# Mutational analysis of a minibinder against a B3 domain-containing protein

The target is a B3 domain-containing protein from the Fagaceae, possibly a single domain of it. Its binding site is a largely hydrophobic surface of strands, loops and helices, bordered by charged residues.

Target sequence: MGGRDKLLVIQKKLFETDITKGNNRFSIPLRQIVRTDFLTEEEKEKFRAGQEIRVQFIDPMLESGRVVLVQWDMPKDTGNTSSTYALRSTWNKVRESNGLKIDDVVQLWSFRVATKKLAMMLLLLIQTKDGFVLRLCWLRKQRMNSQCQALVFKV

Starting design, an 89-residue minibinder: NDSDEELEELMIKRAGMLQDLSMTKEIWQMGEARLKLMEKEGKKLGGEAAEKAKKRRKKLRKNIEKLKKEWKANVKKFKKVEKEFKARQ

A model of the two together, with the target as the first chain:
């Protein structure tokens, strides 16, 4: 495999606000991001200019679509700014069709398609008696062994 | 020169197509693994929950087959690019 820039952006439990229909967004708090280098400098400049990015999106059932990635900055009382990325526009459709609920654990991955455009895939982790199970064929080549069966992720 | 530029463009196109083929295959393989887990968990369900889970599994199977078809079609396109690349070397 020629290796794309596939990066785990965030693993999180879904918040109540991710499930609230009126919000129509999946939050990506910067403090919870695993890989902050999933964006190019050009894409970061777009956010600084108040622009948004349309992203190819693959949901947990492998349904392809588009979502909108935004950055929201919120001033703090201390004068600092708190930032969050968010996926919006079609998030309610993704949420409803996949039966996503509060406390479901998801992983958001980013990668690049041949045109260098950002794409994202959402994985829904299946919870077992002792933890979460995800078949990790996606990560197999990075680990160099037989960890494609199941891996328990503690949240 | 123009011939070297055309070859470089073809090399980049070929590399991108190969990466996209590999990515598509990894995605449907992950989908197959997920389908097995969903089938296992679905056996624990009854009533309306079981019917919803069955619909989701059916949708996932359909999307896996769609990706396989796309991969096969893109392999044919890749073979044309590979032939052109070899002819220019």
């Amino acid at each position: 495999m020629g290796g794309r820039d596939k990066l785990l952006v965030i693993q999180k439990k879904l918040f109540e606000t991710d499930i609230t229909k009126g919000n129509n967004r999946f939050s990506i708090p910067l403090r919870q991001i695993v890989r902050t280098d999933f964006l190019t400098e050009e894409e970061k400049e777009k956010f600084r200019a108040g622009q948004e990015i349309r992203v190819q999106f693959i949901d947990p059932m492998l349904e392809s679509g588009r979502v909108v990635l935004v950055q929201w900055d919120m001033p703090k009382d201390t004068g600092n700014t708190s930032s969050t990325y968010a996926l919006r526009s079609t998030w309610n459709k993704v949420r409803e069709s996949n039966g996503l609920k509060i406390d479901d654990v998801v992983q958001l991955w980013s990668f690049r398609v041949a045109t260098k455009k950002l794409a994202m895939m959402l994985l829904l982790l299946i919870q077992t008696k002792d933890g979460f199970v995800l078949r990790l064929c996606w990560l197999r080549k990075q680990r160099m062994n037989s960890q494609c069966q199941a891996l328990v992720f503690k949240v | 020169n123009d011939s070297d530029e055309e070859l470089e463009e073809l090399m980049i196109k070929r590399a991108g197509m190969l990466q996209d083929l590999s990515m598509t295959k990894e995605i449907w393989q992950m989908g197959e693994a997920r389908l097995k887990l969903m089938e296992k968990e679905g056996k624990k369900l009854g009533g309306e929950a079981a019917e919803k889970a069955k619909k989701r599994r059916k949708k996932l199977r359909k999307n896996i087959e769609k990706l396989k078809k796309e991969w096969k079609a893109n392999v044919k396109k890749f073979k044309k690019v590979e032939k052109e690349f070899k002819a220019r070397q």

Initially, binder helix 1 runs from target Lys6 across Phe111, Met121 and Trp138 to Ile126, while helix 2 covers target Met61, Leu62 and Glu63. Every structure and every effect on binding described here comes from computation rather than experiment. Each variant is built on the running best and compared with it.

## 1. Q19R, E26D, F78Y

The predicted consequence of Q19R, E26D and F78Y is stronger binding. On helix 1, the shorter Asp26 keeps the salt bridge to target Lys6, loses that to Lys141 and settles against Trp138. Binder Arg19 only grazes target Asp5, and binder Tyr78 makes no lasting contact. Elsewhere, binder Lys59 gains a salt bridge to target Glu63. No single mutation can be credited, and all three are carried forward.

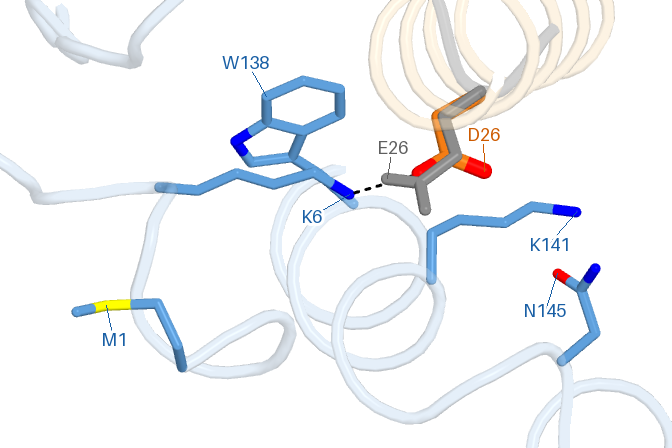
E26D beside target Lys6, Trp138 and Lys141, with the old side chain gray, the new one orange and target residues blue. Throughout, dashed lines are the polar contacts of just the one model drawn; the text counts only contacts that most of the models share.

## 2. R19M, K59E, L67I

With R19M, K59E and L67I in place, predicted engagement is far worse than for the running best. On helix 2, Glu59 replaces the salt bridge to target Glu63 with a like-charge encounter. Repulsion is the likeliest cause, since binder Met19 remains peripheral and Ile67 still meets target Leu62.

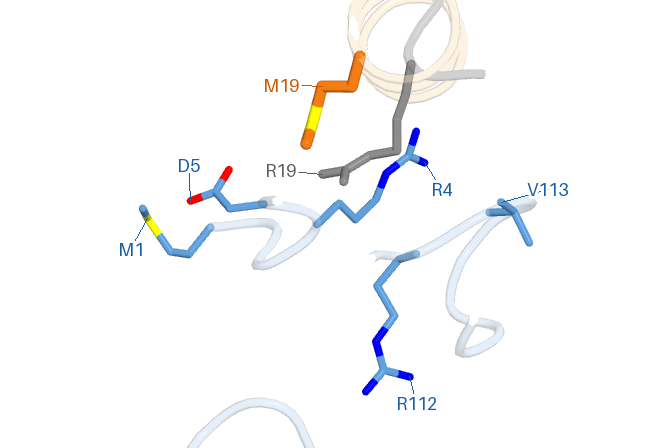
R19M near target Arg4 and Asp5.

## 3. G16V, R56F, N63T

G16V, R56F and N63T are predicted to destabilize the complex greatly. No reliable pose emerges, leaving only the former contacts as a guide. Binder Asn63 normally hydrogen-bonds to target Glu63 and the Met61 backbone, which the shorter threonine may not reach. Phenylalanine may also be a poor substitute for binder Arg56 beside the polar target Asn98.

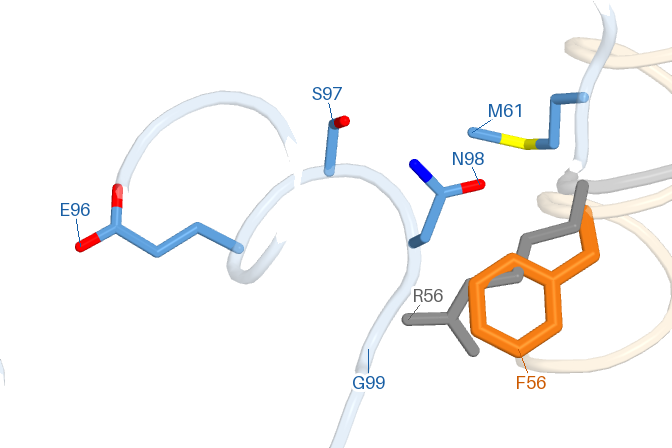
R56F laid onto the earlier pose, near target Met61, Ser97 and Asn98.

## 4. D20I, M23K

The expected consequence of D20I and M23K is much weaker binding, and the binder cannot be placed with confidence. Its Ile20 side chain cannot reproduce the hydrogen bond to the target Ala114 backbone, while its Lys23 brings charge where methionine lay against target Phe111 and Lys6. Either change could be responsible.

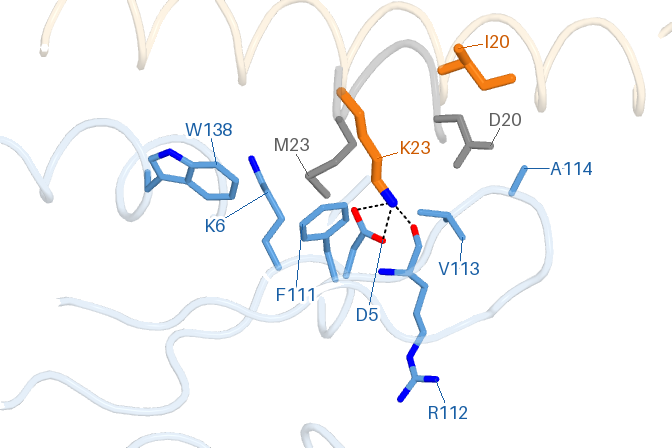
M23K and D20I near target Lys6, Phe111 and Ala114.

## 5. D26N, K59P, L60E

With D26N, K59P and L60E, modelled engagement is far poorer, and the pose is uncertain. The charges paired with target Lys6 and Glu63 disappear. Proline may also distort helix 2, and glutamate is ill suited to the hydrophobic target residues Met61 and Leu62.

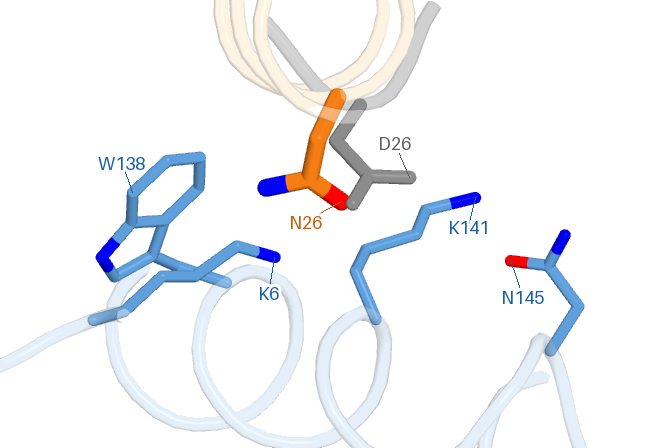
D26N laid onto the earlier pose, near target Lys6, Trp138 and Lys141.

## 6. R19Q, I27V, R56L

R19Q, I27V and R56L strongly destabilize the modelled complex. Binder Leu56 retains target Met61 but loses Asn98. However, binder Val27 keeps the same hydrophobic partners, and Gln19 gains hydrogen bonds to target Asp5 and the Arg112 backbone. The contacts do not explain so large a loss.

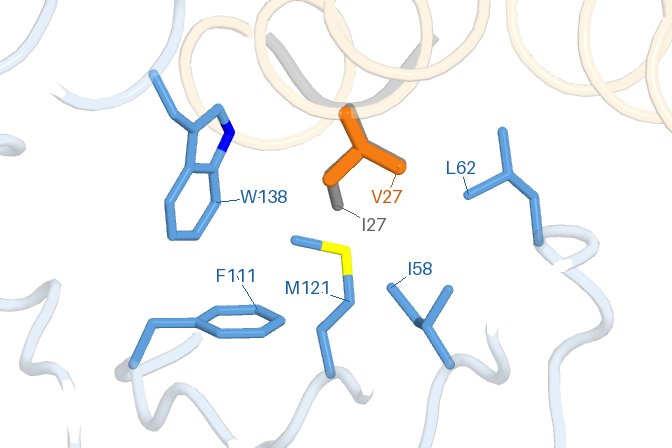
I27V among target Leu62, Met121 and Trp138.

## 7. D26F, I27S, N63Q

D26F, I27S and N63Q result in weaker predicted binding. The binder adopts another pose, with Phe26 against target Ile58 and Phe111 and binder Ser27 hydrogen-bonded to the target backbone at Arg112 and Ala114. These contacts apparently fail to repay the loss of the binder's Asp26 salt bridge and Asn63 hydrogen bonds.

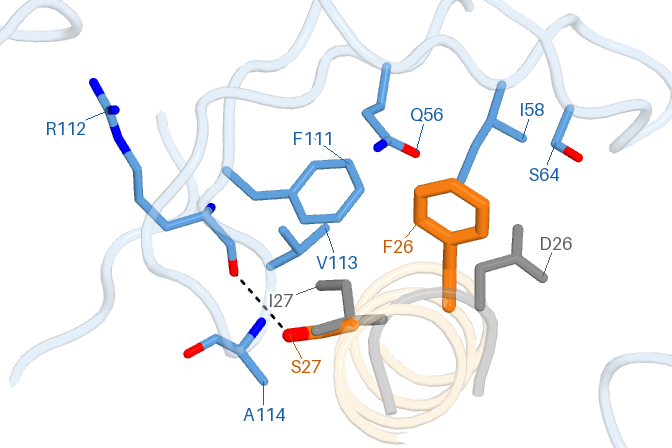
D26F and I27S, with the old binder laid onto the new pose, near target Ile58, Phe111 and Ala114.

## 8. D26E, L37K, G42A

With D26E, L37K and G42A, the target is expected to be engaged far less well, and no dependable pose is found. Binder Glu26 is accommodated in the starting design, and position 42 has no stable target contact. Suspicion therefore falls on Lys37, which replaces a leucine lying against target Asp130 and Leu134.

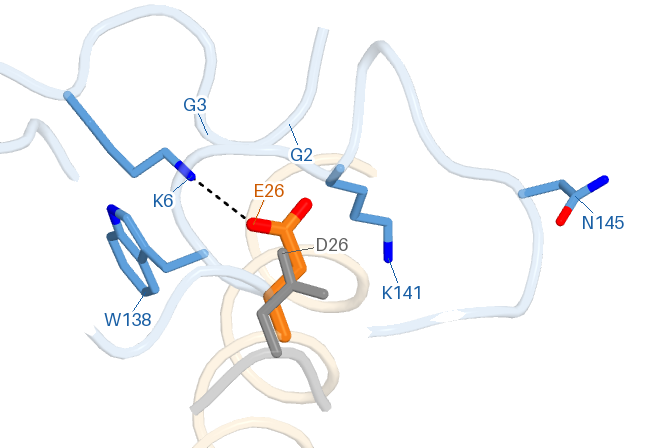
D26E near target Lys6, Trp138 and Lys141.

## 9. L37S, R56E, N63V

The computed outcome of L37S, R56E and N63V is a much less stable complex, of uncertain geometry. The binder gives up hydrophobic bulk at position 37, reverses its charge at 56 and loses side-chain hydrogen bonding at 63. Any of these could contribute.

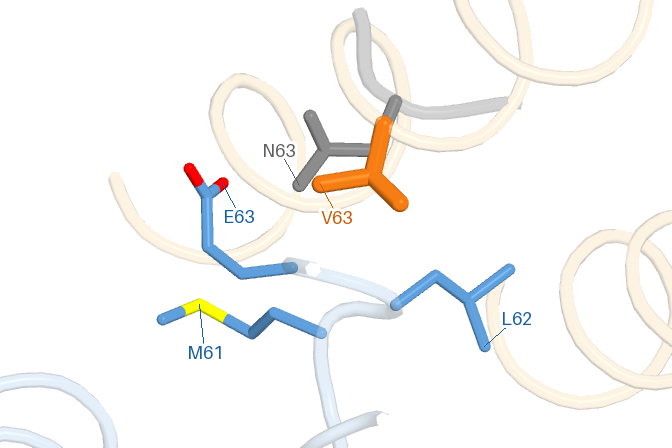
N63V laid onto the earlier pose, beside target Met61, Leu62 and Glu63.

## 10. M23I, M30Y, L37Y

The predicted consequence of M23I, M30Y and L37Y is stronger binding. In a shifted pose, Tyr30 in the middle of helix 1 keeps target Met121, Leu123 and Leu134, trades Trp138 for Pro60 and Leu62, and hydrogen-bonds to the Leu124 backbone as binder Arg34 ceases to do so. A ring with a polar tip plausibly suits this hydrophobic patch with its accessible backbone.

Binder Ile23 retains target Phe111, and binder Tyr37 rests on target Ile126. The contributions cannot be separated, and all three mutations enter the running best.

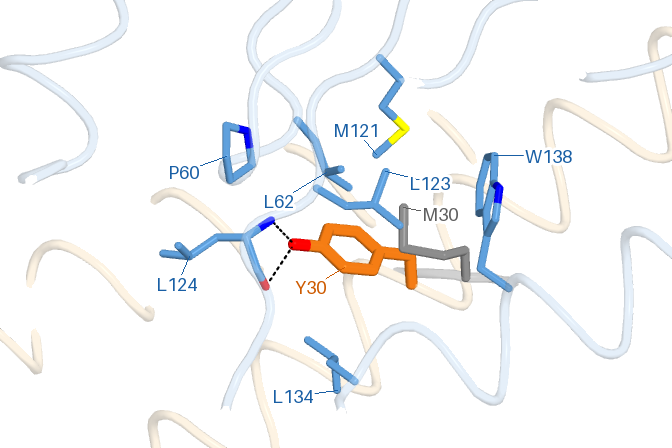
M30Y among target Pro60, Met121, Leu123, Leu124 and Leu134.

## 11. I23K, D26R, K59A

With I23K, D26R and K59A in place, predicted engagement is far worse. The binder sits differently, and none of the new residues holds a target contact. Likely causes include charge introduced beside target Phe111, repulsion from target Lys6 and the lost pairing with target Glu63.

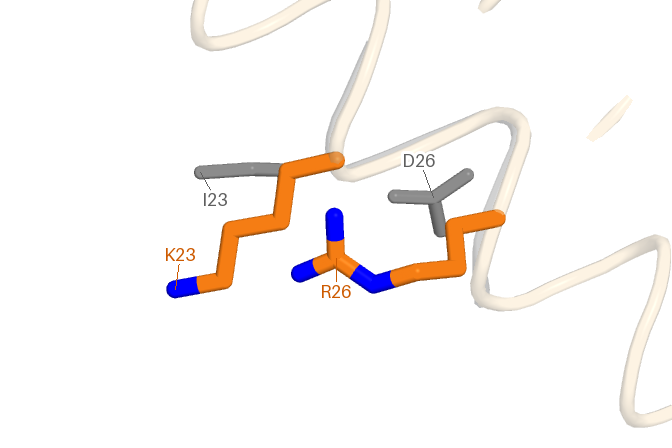
D26R and I23K, with the old binder laid onto the new pose and no target residue close enough to draw.

## 12. R19K, D26N, K59L

R19K, D26N and K59L leave predicted stability about unchanged, and are not retained. As the pose shifts, binder Lys19 preserves a salt bridge to target Asp5. Binder Asn26 lies against target Leu136 and Trp138, and binder Leu59 against target Met61 and Glu63. The salt bridges from positions 26 and 59 thus appear dispensable here, perhaps because packing compensates.

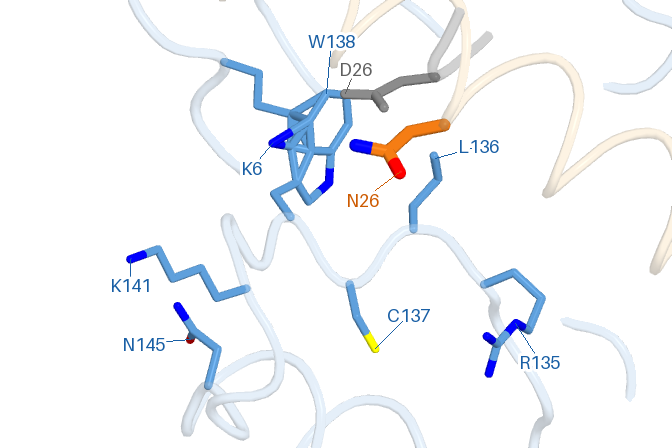
D26N near target Lys6, Leu136 and Trp138.

## 13. D26Q, Y37F, L60Q

D26Q, Y37F and L60Q lead to much weaker computed binding. Binder Gln26 exchanges its salt bridge for hydrogen bonds to target Asp5 and Lys6, while binder Phe37 still meets target Ile126. On helix 2, Gln60 loses target Leu62. Since variant 12 tolerates a neutral residue at 26, this lost hydrophobic contact is a plausible cause.

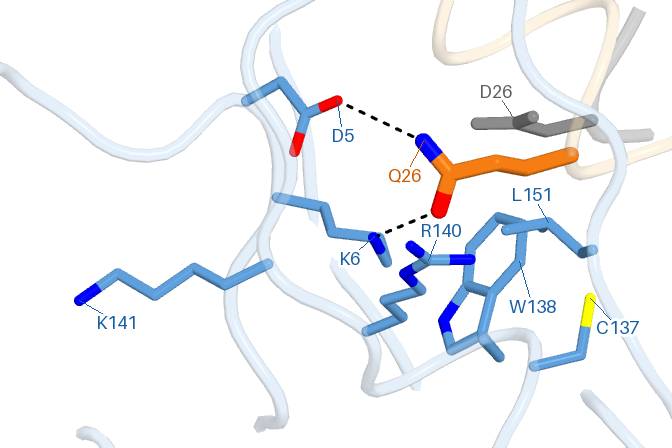
D26Q near target Asp5, Lys6 and Trp138.

## 14. I23M, Y30M, Y37K

With I23M, Y30M and Y37K, modelled engagement falls far below that of the running best, and no pose is trustworthy. With both methionines restored, this binder differs from variant 1 only by lysine instead of leucine at position 37. That comparison implicates Lys37, probably because its charge is unwelcome near target Ile126 and Leu134.

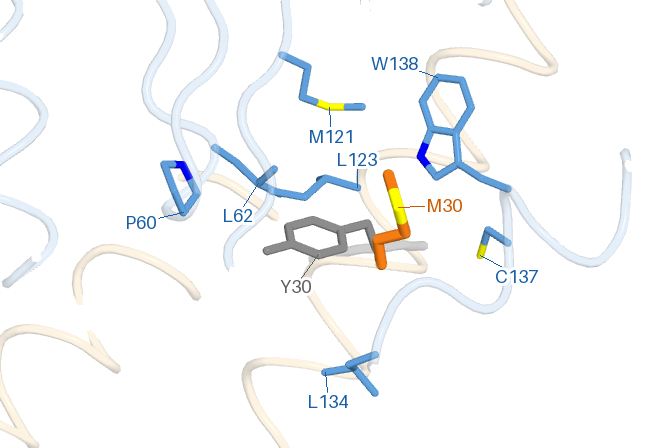
Y30M among target Pro60, Met121, Leu123 and Leu134.

## 15. Y30M, L60W

Y30M and L60W are expected to destabilize the complex severely, and the binder's placement is unresolved. Its Met30 lacks the ring and hydroxyl of tyrosine, but is compatible with a defined pose in earlier designs. Tryptophan may therefore add to the damage by crowding target Met61 and Leu62.

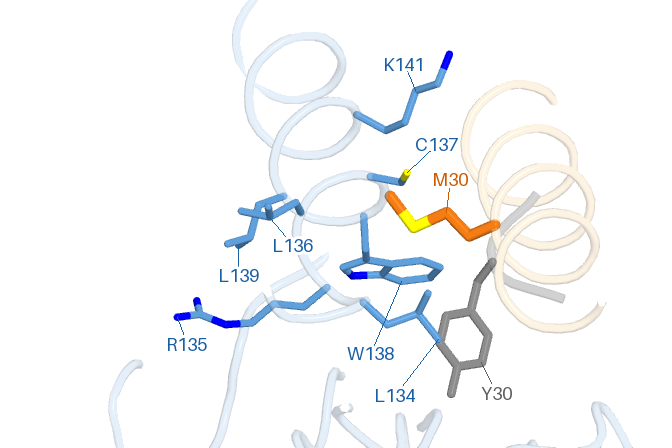
Y30M laid onto the earlier pose, near target Leu134 and Trp138.

## 16. I23P, K59E, I64A

The predicted consequence of I23P, K59E and I64A is far weaker binding, without a reliable pose. Proline may disrupt helix 1 where it meets target Phe111, and binder Glu59 may repel target Glu63, as in variant 2. Binder Ile64 only brushes target Leu62, so its replacement removes little direct contact.

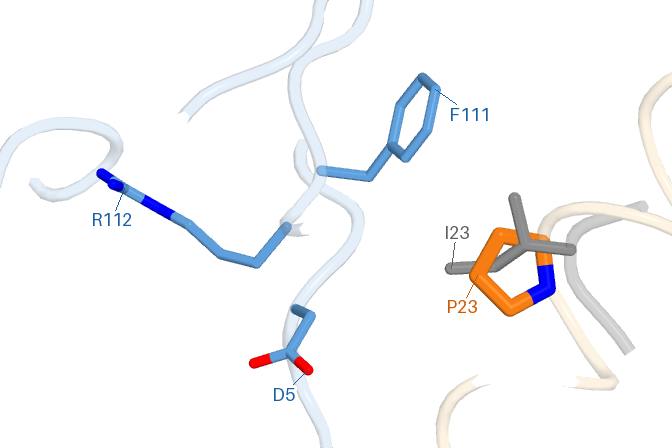
I23P near target Asp5, Phe111 and Arg112.

## 17. S22R, R34Y

With S22R and R34Y in place, the target is predicted to be engaged better than by the running best. On helix 1, Arg22 forms a salt bridge to target Asp5 from a previously unengaged position, while binder Arg19 loses its own. Binder Tyr34 keeps target Pro60 and adds Leu134, although binder Tyr30 releases target Leu62. Better charge pairing, broader hydrophobic coverage or both may be responsible, and both mutations are kept.

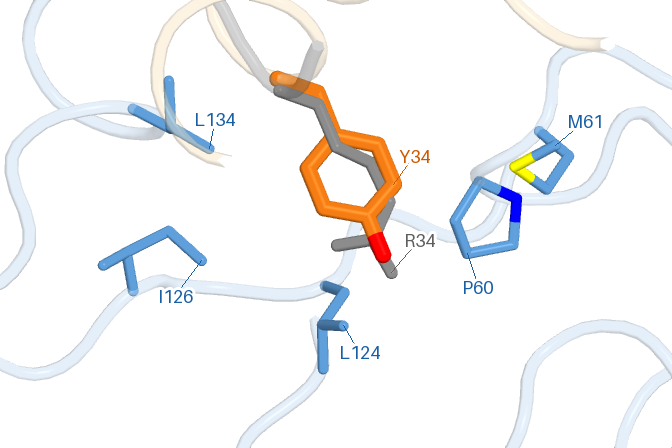
R34Y near target Pro60 and Leu134.

## 18. D2S, R56K

D2S and R56K leave the modelled complex about as stable as before, and are not adopted. Binder position 2 has no persistent target contact. Binder Lys56 stays against target Met61 but lacks the hydrogen bond to the Ser97 backbone, suggesting that this bond contributes little.

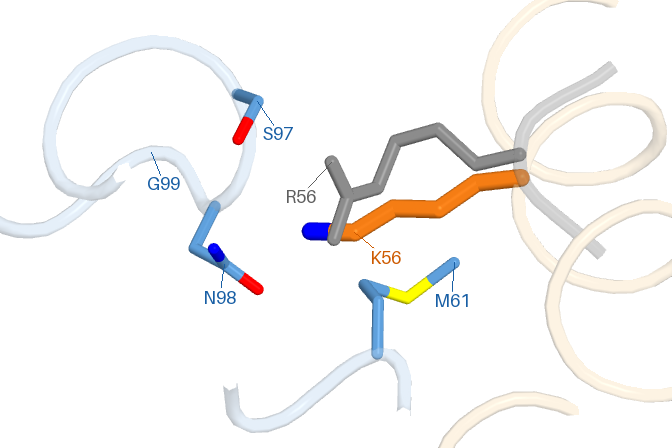
R56K near target Met61 and Ser97.

## The final design and what the target favors

Variant 17 is the overall best, with far better predicted binding than the starting design and a confidently modelled interface. It carries Q19R, S22R, M23I, E26D, M30Y, R34Y, L37Y and F78Y.

Final sequence: NDSDEELEELMIKRAGMLRDLRITKDIWQYGEAYLKYMEKEGKKLGGEAAEKAKKRRKKLRKNIEKLKKEWKANVKKYKKVEKEFKARQ

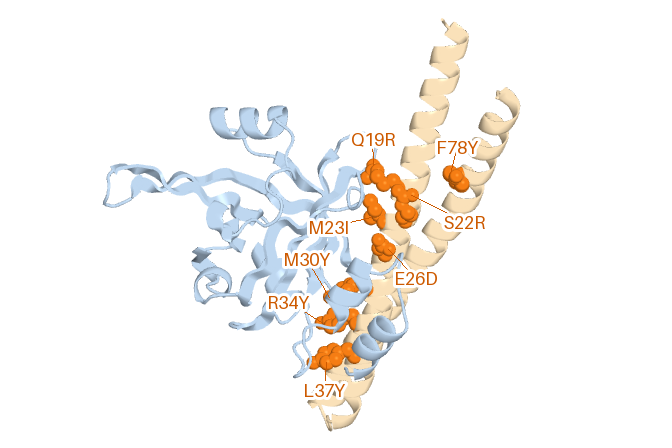
The final complex, with the target pale blue, the binder pale orange and side chains that differ from the start as orange spheres.

The predictions favor a hydrophobic face on helix 1. Binder Ile23 and Ile27 cover target Phe111, Leu62 and Met121. Tyrosines at binder positions 30, 34 and 37 cover target Pro60, Leu123, Leu134 and Ile126, with the first also bonding to the Leu124 backbone. At the edge, binder Arg22 complements target Asp5, and binder Asp26 complements target Lys6 and Lys141, although asparagine at 26 is tolerated in one combination.

On helix 2, the favored arrangement sets binder Leu60 and Leu67 against target Leu62, with binder Asn63 hydrogen-bonding to target Glu63 and the Met61 backbone. Binder position 56 accepts arginine or lysine, and 59 accepts lysine or, in one combination, leucine.

The predictions argue most directly against lysine at binder position 37. With less certainty, because the mutations occur together, they also disfavor lysine at 23, glutamate at 59, polar or oversized residues at 60, replacement of Asn63 and proline within either helix.